# Designing an antibody against an ArsR family transcriptional regulator

The site on this ArsR family transcriptional regulator from Actinomycetes poses a problem of mixed chemistry. Alanine, proline and leucine offer nonpolar surface, but charged side chains lie close by, so an antibody must cover the former without leaving the latter buried and unpaired.

Target sequence: MSADAVFAALGDPTRRHIVETLAAAPATATVLSKDLPMSRQAVAKHLAMLSAAELVSAERRGRETLYTLRLEPLREVTRWVETVGDEWADRLSRLERAIRD

Starting antibody Fv: VH: QVQLQQPGAELVKPGASVKLSCKASGYGSEFAWMNWVKQRPGQGLEWIGNIFPPQGTIHYNEKFKNKATLTVDTSSSTAYMQLSSLTSDDSAVYYCANQGPLSFYWGQGTLVTVSA VL: DIVMTQAAPSVPVTPGESVSISCRSSKSLLVLPSSSLLYWFLQRPGQSPQLLIYRATNRASGVPDRFSGSGSGTAFTLRISRVEAEDVGVYYCLQVFEFPFTFGAGTKLELK

Residues are numbered sequentially along each chain, not by an antibody convention. Every complex here is a computed model, and every outcome is a prediction rather than a measurement. Each candidate is made from the best design so far, the incumbent, and compared with it.

## 1. Light-chain Y39→R and Y54→T

Light-chain Y39→R and Y54→T together are predicted to be damaging. In CDR-L1, arginine only grazes target A24, as tyrosine does, while framework position 54 loses a marginal contact with target D35. These small differences do not explain the result, and the starting design remains the incumbent.

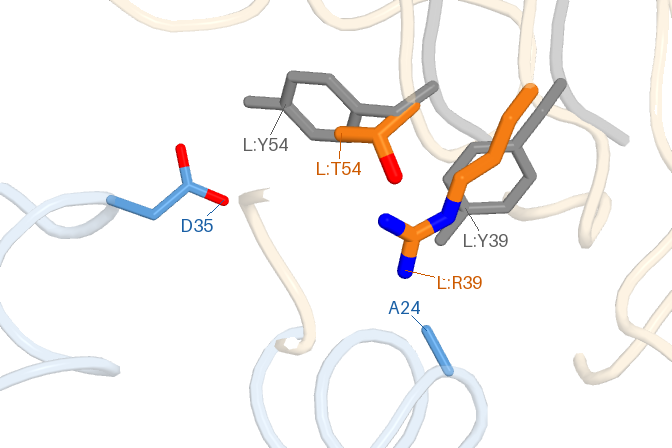
Light-chain Y39→R and Y54→T with target A24 and D35, showing old side chains in gray, new ones in orange and target residues in blue. In every panel, a dashed line is a polar contact in that particular model; the text follows the consensus of the predictions, so the two can differ.

## 2. Heavy-chain F31→D and light-chain V96→Y

Combining heavy-chain F31→D with light-chain V96→Y is predicted to be tolerated, without gain. In CDR-H1, phenylalanine lies against target T28, R61, E64 and L66, whereas aspartate engages only R61, forming a salt bridge. The CDR-L3 tyrosine newly reaches target A24, but a backbone hydrogen bond to R61 and packing against target T21 and T30 disappear. Gains and losses may cancel, and neither mutation is kept.

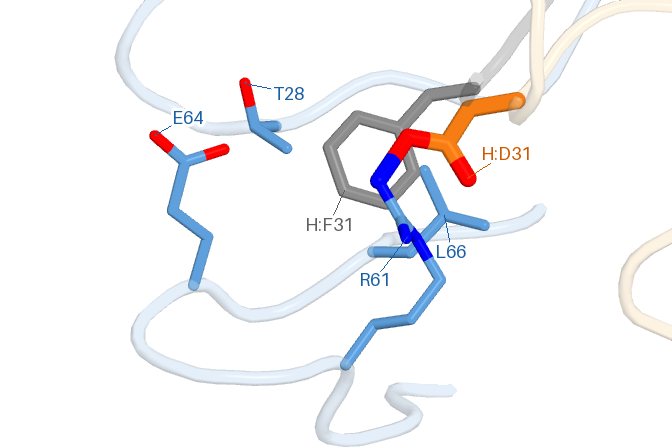
Heavy-chain F31→D with target T28, R61, E64 and L66.

## 3. Heavy-chain Y27→A and P54→N

Heavy-chain Y27→A and P54→N are predicted to be tolerated, leaving the incumbent in place. Alanine gives up the CDR-H1 tyrosine's hydrogen bonds to target T28 and E64. In CDR-H2, asparagine shifts from target L66 to R61 and adds a hydrogen bond there. Either this compensates, or the tyrosine contributes little.

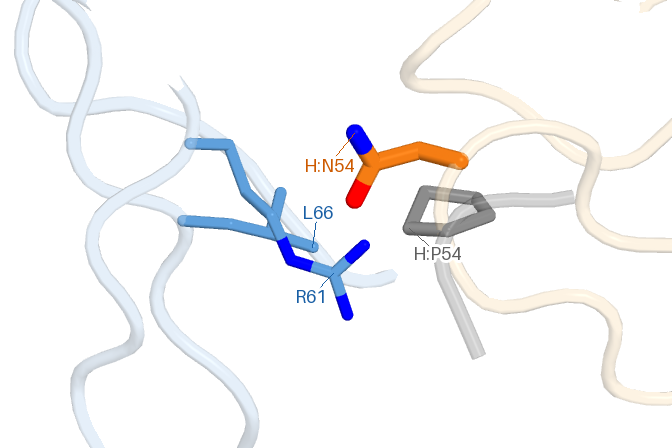
Heavy-chain P54→N beside target R61 and L66.

## 4. Light-chain F101→Y

Alone, light-chain F101→Y is predicted to be neutral and is not adopted. Neither ring at this CDR-L3 position makes lasting contact with the target, so the added hydroxyl has no evident partner.

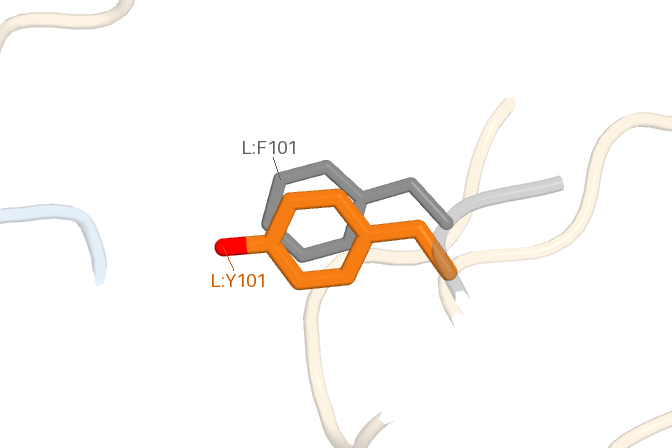
Light-chain F101→Y, with no target residue near enough to draw.

## 5. Heavy-chain P54→F and light-chain Y54→K

The pairing of heavy-chain P54→F and light-chain Y54→K is predicted to be advantageous, and it becomes the incumbent. Phenylalanine preserves proline's backbone hydrogen bond to target R61 and extends its packing from L66 to E59 and R61 on the target's strands. Heavy-chain W33 and Q55 also gain contacts with target P26 and L66, respectively.

The lysine makes no persistent contact. An aromatic ring covering leucine and the aliphatic stems of charged residues is therefore the likelier explanation, although neither mutation is tested alone.

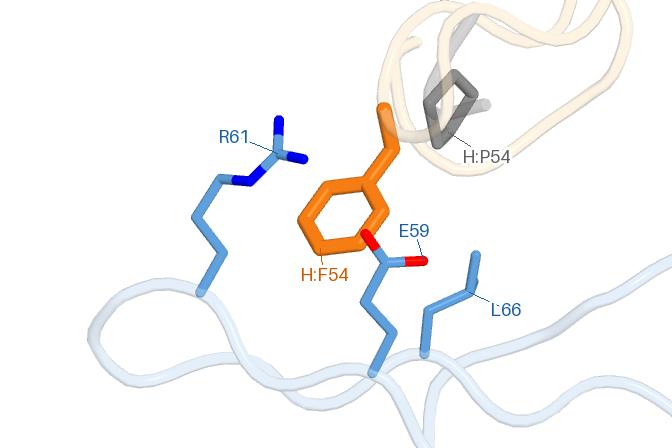
Heavy-chain P54→F with target E59, R61 and L66.

## 6. Heavy-chain F31→D and F54→T

Heavy-chain F31→D with F54→T is predicted to be tolerated, and the incumbent stands. Aspartate trades contacts with target T28 and E64 for a salt bridge to R61. Threonine hydrogen-bonds to that arginine but leaves target E59 and L66. The polar gains plausibly offset the lost aromatic packing.

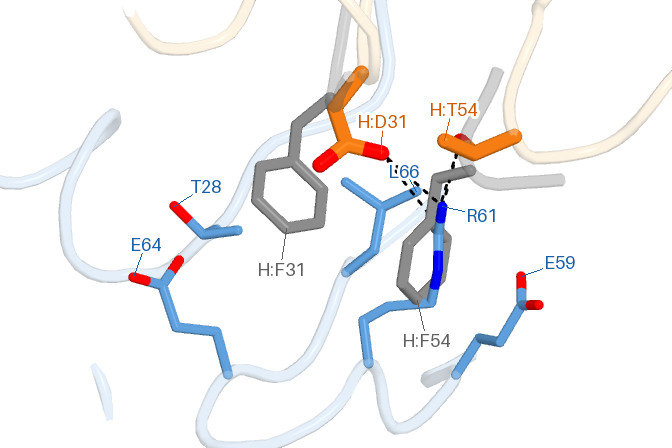
Heavy-chain F31→D and F54→T with target T28, E59, R61, E64 and L66.

## 7. Light-chain L32→N and L37→W

Light-chain L32→N and L37→W are predicted to be severely damaging and are discarded. In the incumbent, these CDR-L1 leucines rest on a target helix, L32 against R16, V19 and E20, and L37 against A23 and A24. The mutant cannot be placed reliably on the target, so its contacts are unknown. Lost nonpolar surface and crowding by tryptophan are both possible causes.

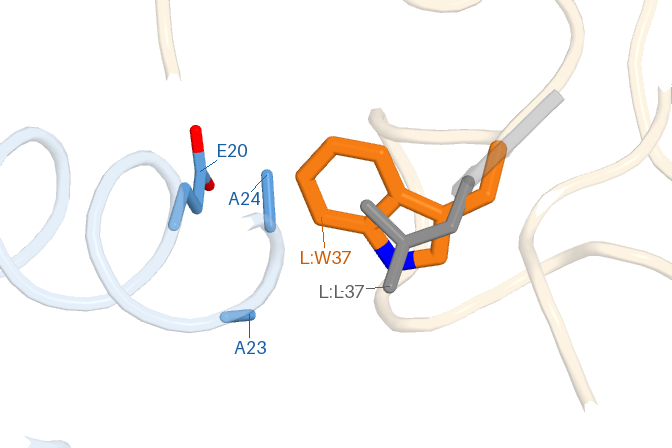
Light-chain L37→W with target E20, A23 and A24.

## 8. Heavy-chain L102→E

Heavy-chain L102→E is predicted to be tolerated but is not carried forward. The CDR-H3 leucine touches target T21 and D35. Glutamate retains the T21 contact while bringing its negative charge near D35, where exposure to water may soften the repulsion.

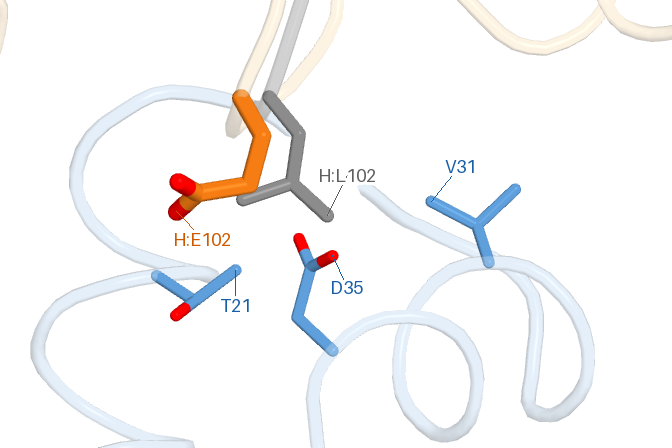
Heavy-chain L102→E near target T21, V31 and D35.

## 9. Heavy-chain F31→K and P101→Y

Together, heavy-chain F31→K and P101→Y are predicted to be strongly damaging, so the incumbent stays. Lysine replaces aromatic packing with a salt bridge to target E64. In CDR-H3, proline fits against target T21, A25, A27 and V31, whereas tyrosine leaves both alanines, reaches target L32 and hydrogen-bonds to D35 and the V31 backbone.

New polar bonds thus do not guarantee improvement. Proline may be needed to shape the loop, or lysine may be unwelcome near target R61.

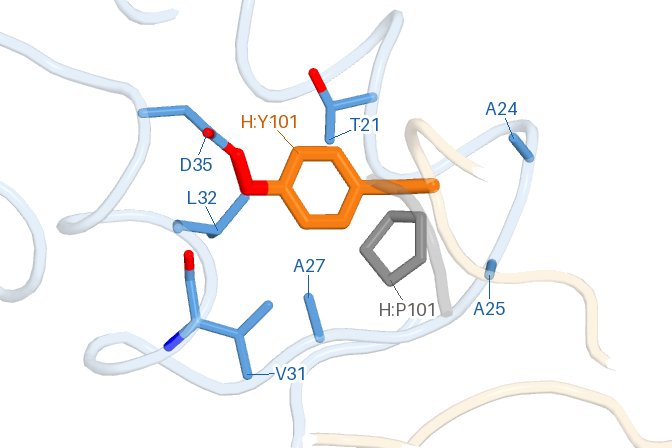
Heavy-chain P101→Y among target T21, A25, A27, V31, L32 and D35.

## 10. Light-chain V96→Y

By itself, light-chain V96→Y is predicted to be advantageous and joins the incumbent. Valine makes no stable target contact, but the longer tyrosine reaches target A24, whose methyl group suits an aromatic face. Other contacts adjust, with heavy-chain W33 meeting target A25 and light-chain R55 meeting target E20. The same mutation brings no net gain in candidate 2, so its benefit appears to depend on the surrounding sequence.

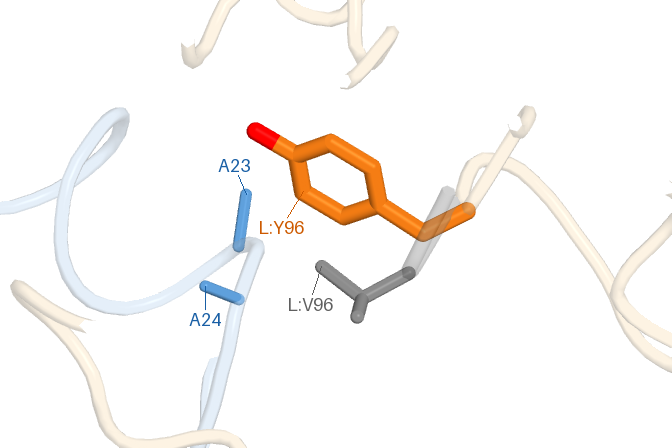
Light-chain V96→Y beside target A23 and A24.

## 11. Light-chain S28→N and L37→Y

Light-chain S28→N plus L37→Y is predicted to be highly damaging and is dropped. Position 28 has no steady target contact in either form. Tyrosine still touches target A23 and adds a hydrogen bond to the E20 backbone, but light-chain L32 loses target R16 and V19. Together with candidate 7, this suggests that a large ring at position 37 disturbs how CDR-L1 sits on the helix, though both candidates carry a second mutation.

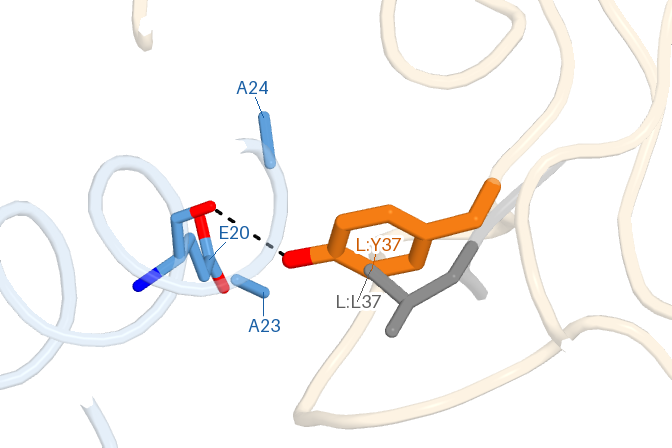
Light-chain L37→Y with target E20, A23 and A24.

## 12. Heavy-chain M34→T and Q55→K

For heavy-chain M34→T and Q55→K, the predicted effect is damaging, and neither is kept. In CDR-H2, glutamine hydrogen-bonds to target E59 and lies against L66, while lysine offers only a salt bridge to E59. Position 34 does not engage the target, but its neighbor W33 loses target P26. Reduced packing or altered support for CDR-H1 could outweigh the new charge pair.

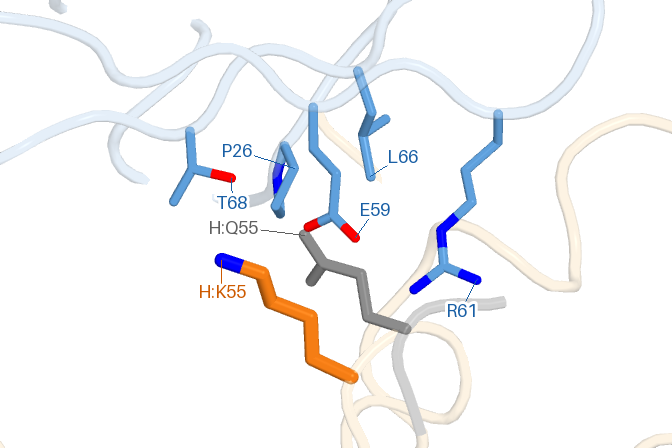
Heavy-chain Q55→K with target P26, E59, R61, L66 and T68.

## 13. Heavy-chain Y27→E and G100→D

Heavy-chain Y27→E and G100→D are predicted to be severely damaging, leaving the incumbent unchanged. Glutamate loses the tyrosine's contact with target K34, and aspartate, like glycine, only brushes the target. Elsewhere, heavy-chain Q99 loses its hydrogen bond to the target A24 backbone, and heavy-chain W33 leaves target A25 and P26. Since candidate 3 tolerates losing Y27, the added negative charge is a likelier culprit, perhaps beside this nonpolar patch.

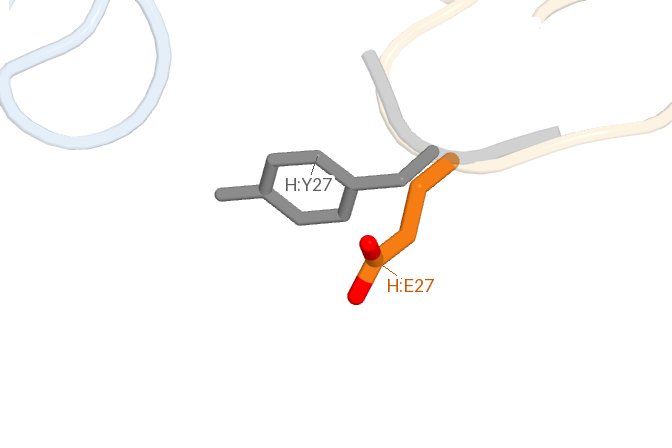
Heavy-chain Y27→E, with the old binder overlaid on the new pose and no target residue near enough to draw.

## 14. Heavy-chain F31→D and light-chain F101→Y

Heavy-chain F31→D with light-chain F101→Y is predicted to be advantageous, and both enter the incumbent. By now F31 rests only on target L66. Aspartate keeps that contact and forms a salt bridge with target R61, as does neighboring heavy-chain E30, although the backbone hydrogen bond from heavy-chain F54 is lost. The new tyrosine just grazes target A24.

Aspartate may pay off here because there is less phenylalanine packing to sacrifice than in candidates 2 and 6. However, both mutations appear earlier without net gain, and neither can take sole credit.

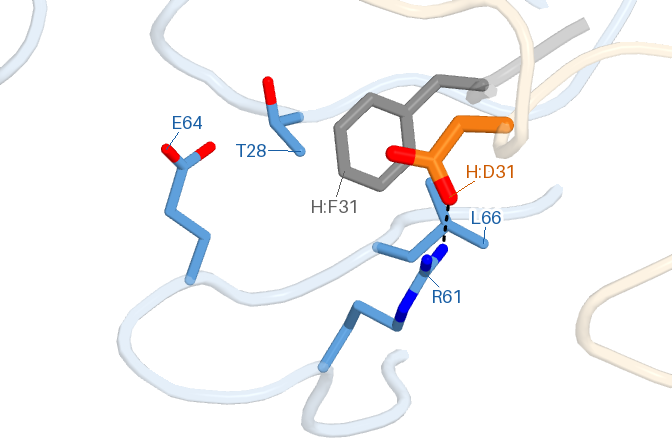
Heavy-chain F31→D among target T28, R61, E64 and L66.

## 15. Heavy-chain G100→R and light-chain S34→T

Heavy-chain G100→R and light-chain S34→T are predicted to be tolerated, without displacing the incumbent. Both keep their predecessors' faint contacts, arginine with target A24 and A25 and threonine with target E20. That arginine is accommodated argues against bulk alone as the problem in candidate 13.

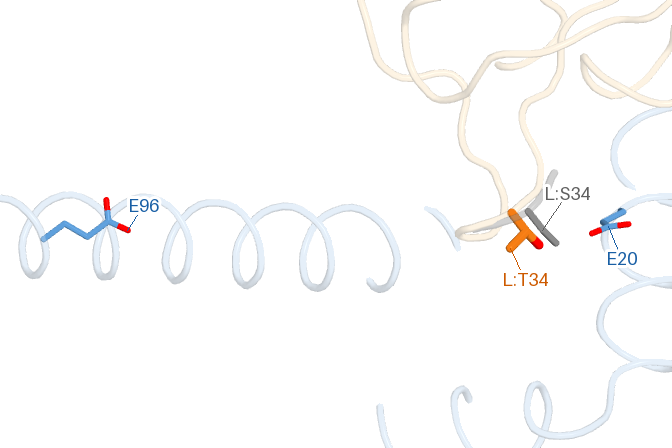
Light-chain S34→T with target E20 and E96.

## 16. Heavy-chain Y27→W and light-chain P33→R

Introducing heavy-chain Y27→W and light-chain P33→R is predicted to be damaging, and both are rejected. Position 27 moves from skimming target T30 and V31 to skimming K34, while position 33 loses a faint contact with target E96. Elsewhere, despite some new contacts, heavy-chain F54 leaves target L66, heavy-chain P101 leaves target T21 and light-chain L32 leaves target E20. The harm may therefore be indirect, through altered loop shape.

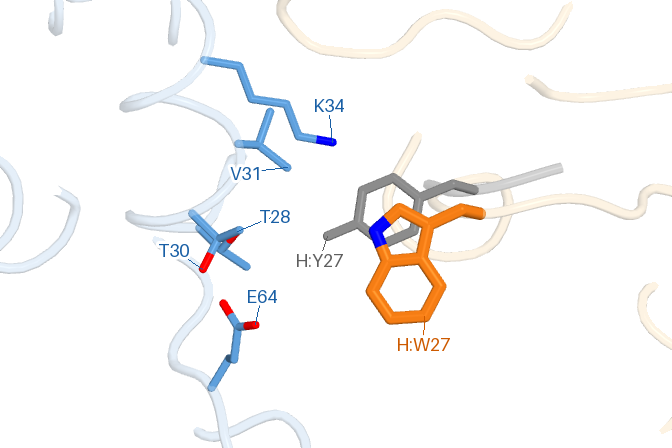
Heavy-chain Y27→W with target T28, T30, V31, K34 and E64.

## The final design and what the target favors

Candidate 14 is the best overall and is predicted to be far better than the start. It carries heavy-chain F31→D and P54→F with light-chain Y54→K, V96→Y and F101→Y, and its interface is modeled with confidence.

Final sequence: VH: QVQLQQPGAELVKPGASVKLSCKASGYGSEDAWMNWVKQRPGQGLEWIGNIFPFQGTIHYNEKFKNKATLTVDTSSSTAYMQLSSLTSDDSAVYYCANQGPLSFYWGQGTLVTVSA VL: DIVMTQAAPSVPVTPGESVSISCRSSKSLLVLPSSSLLYWFLQRPGQSPQLLIKRATNRASGVPDRFSGSGSGTAFTLRISRVEAEDVGVYYCLQYFEFPYTFGAGTKLELK

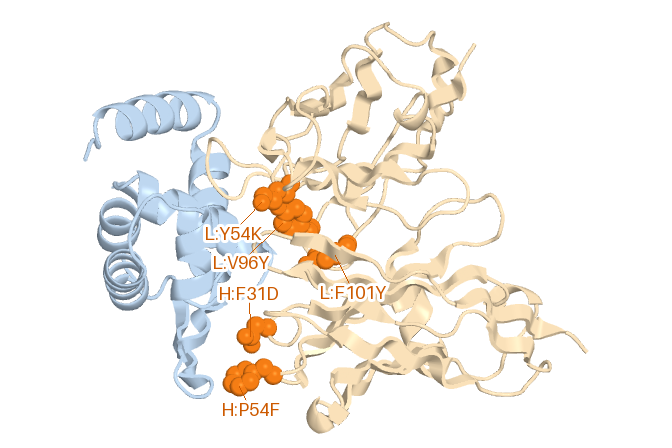
The final complex, with the target in pale blue, the binder in pale orange and side chains that differ from the start as orange spheres.

On the target's strands, the predictions favor aromatic packing bordered by complementary polar groups. Heavy-chain F52 and F54 cover target L66, acidic heavy-chain E30 and D31 pair with target R61, and heavy-chain Q55 hydrogen-bonds to target E59.

Around target A24 to A27, they favor rings against alanines, supplied by light-chain Y96 and heavy-chain W33 and P101, with heavy-chain Q99 bonding to the target backbone. Along the adjoining helix, they favor leucines at light-chain positions 32 and 37, with light-chain R55 opposite target E20.

Judging from paired mutations, the predictions disfavor large aromatics at light-chain 37 or heavy-chain 101, a polar replacement for light-chain L32, and an acid at heavy-chain 100. More generally, they favor preserving the existing nonpolar fit over gaining a hydrogen bond or salt bridge at its expense.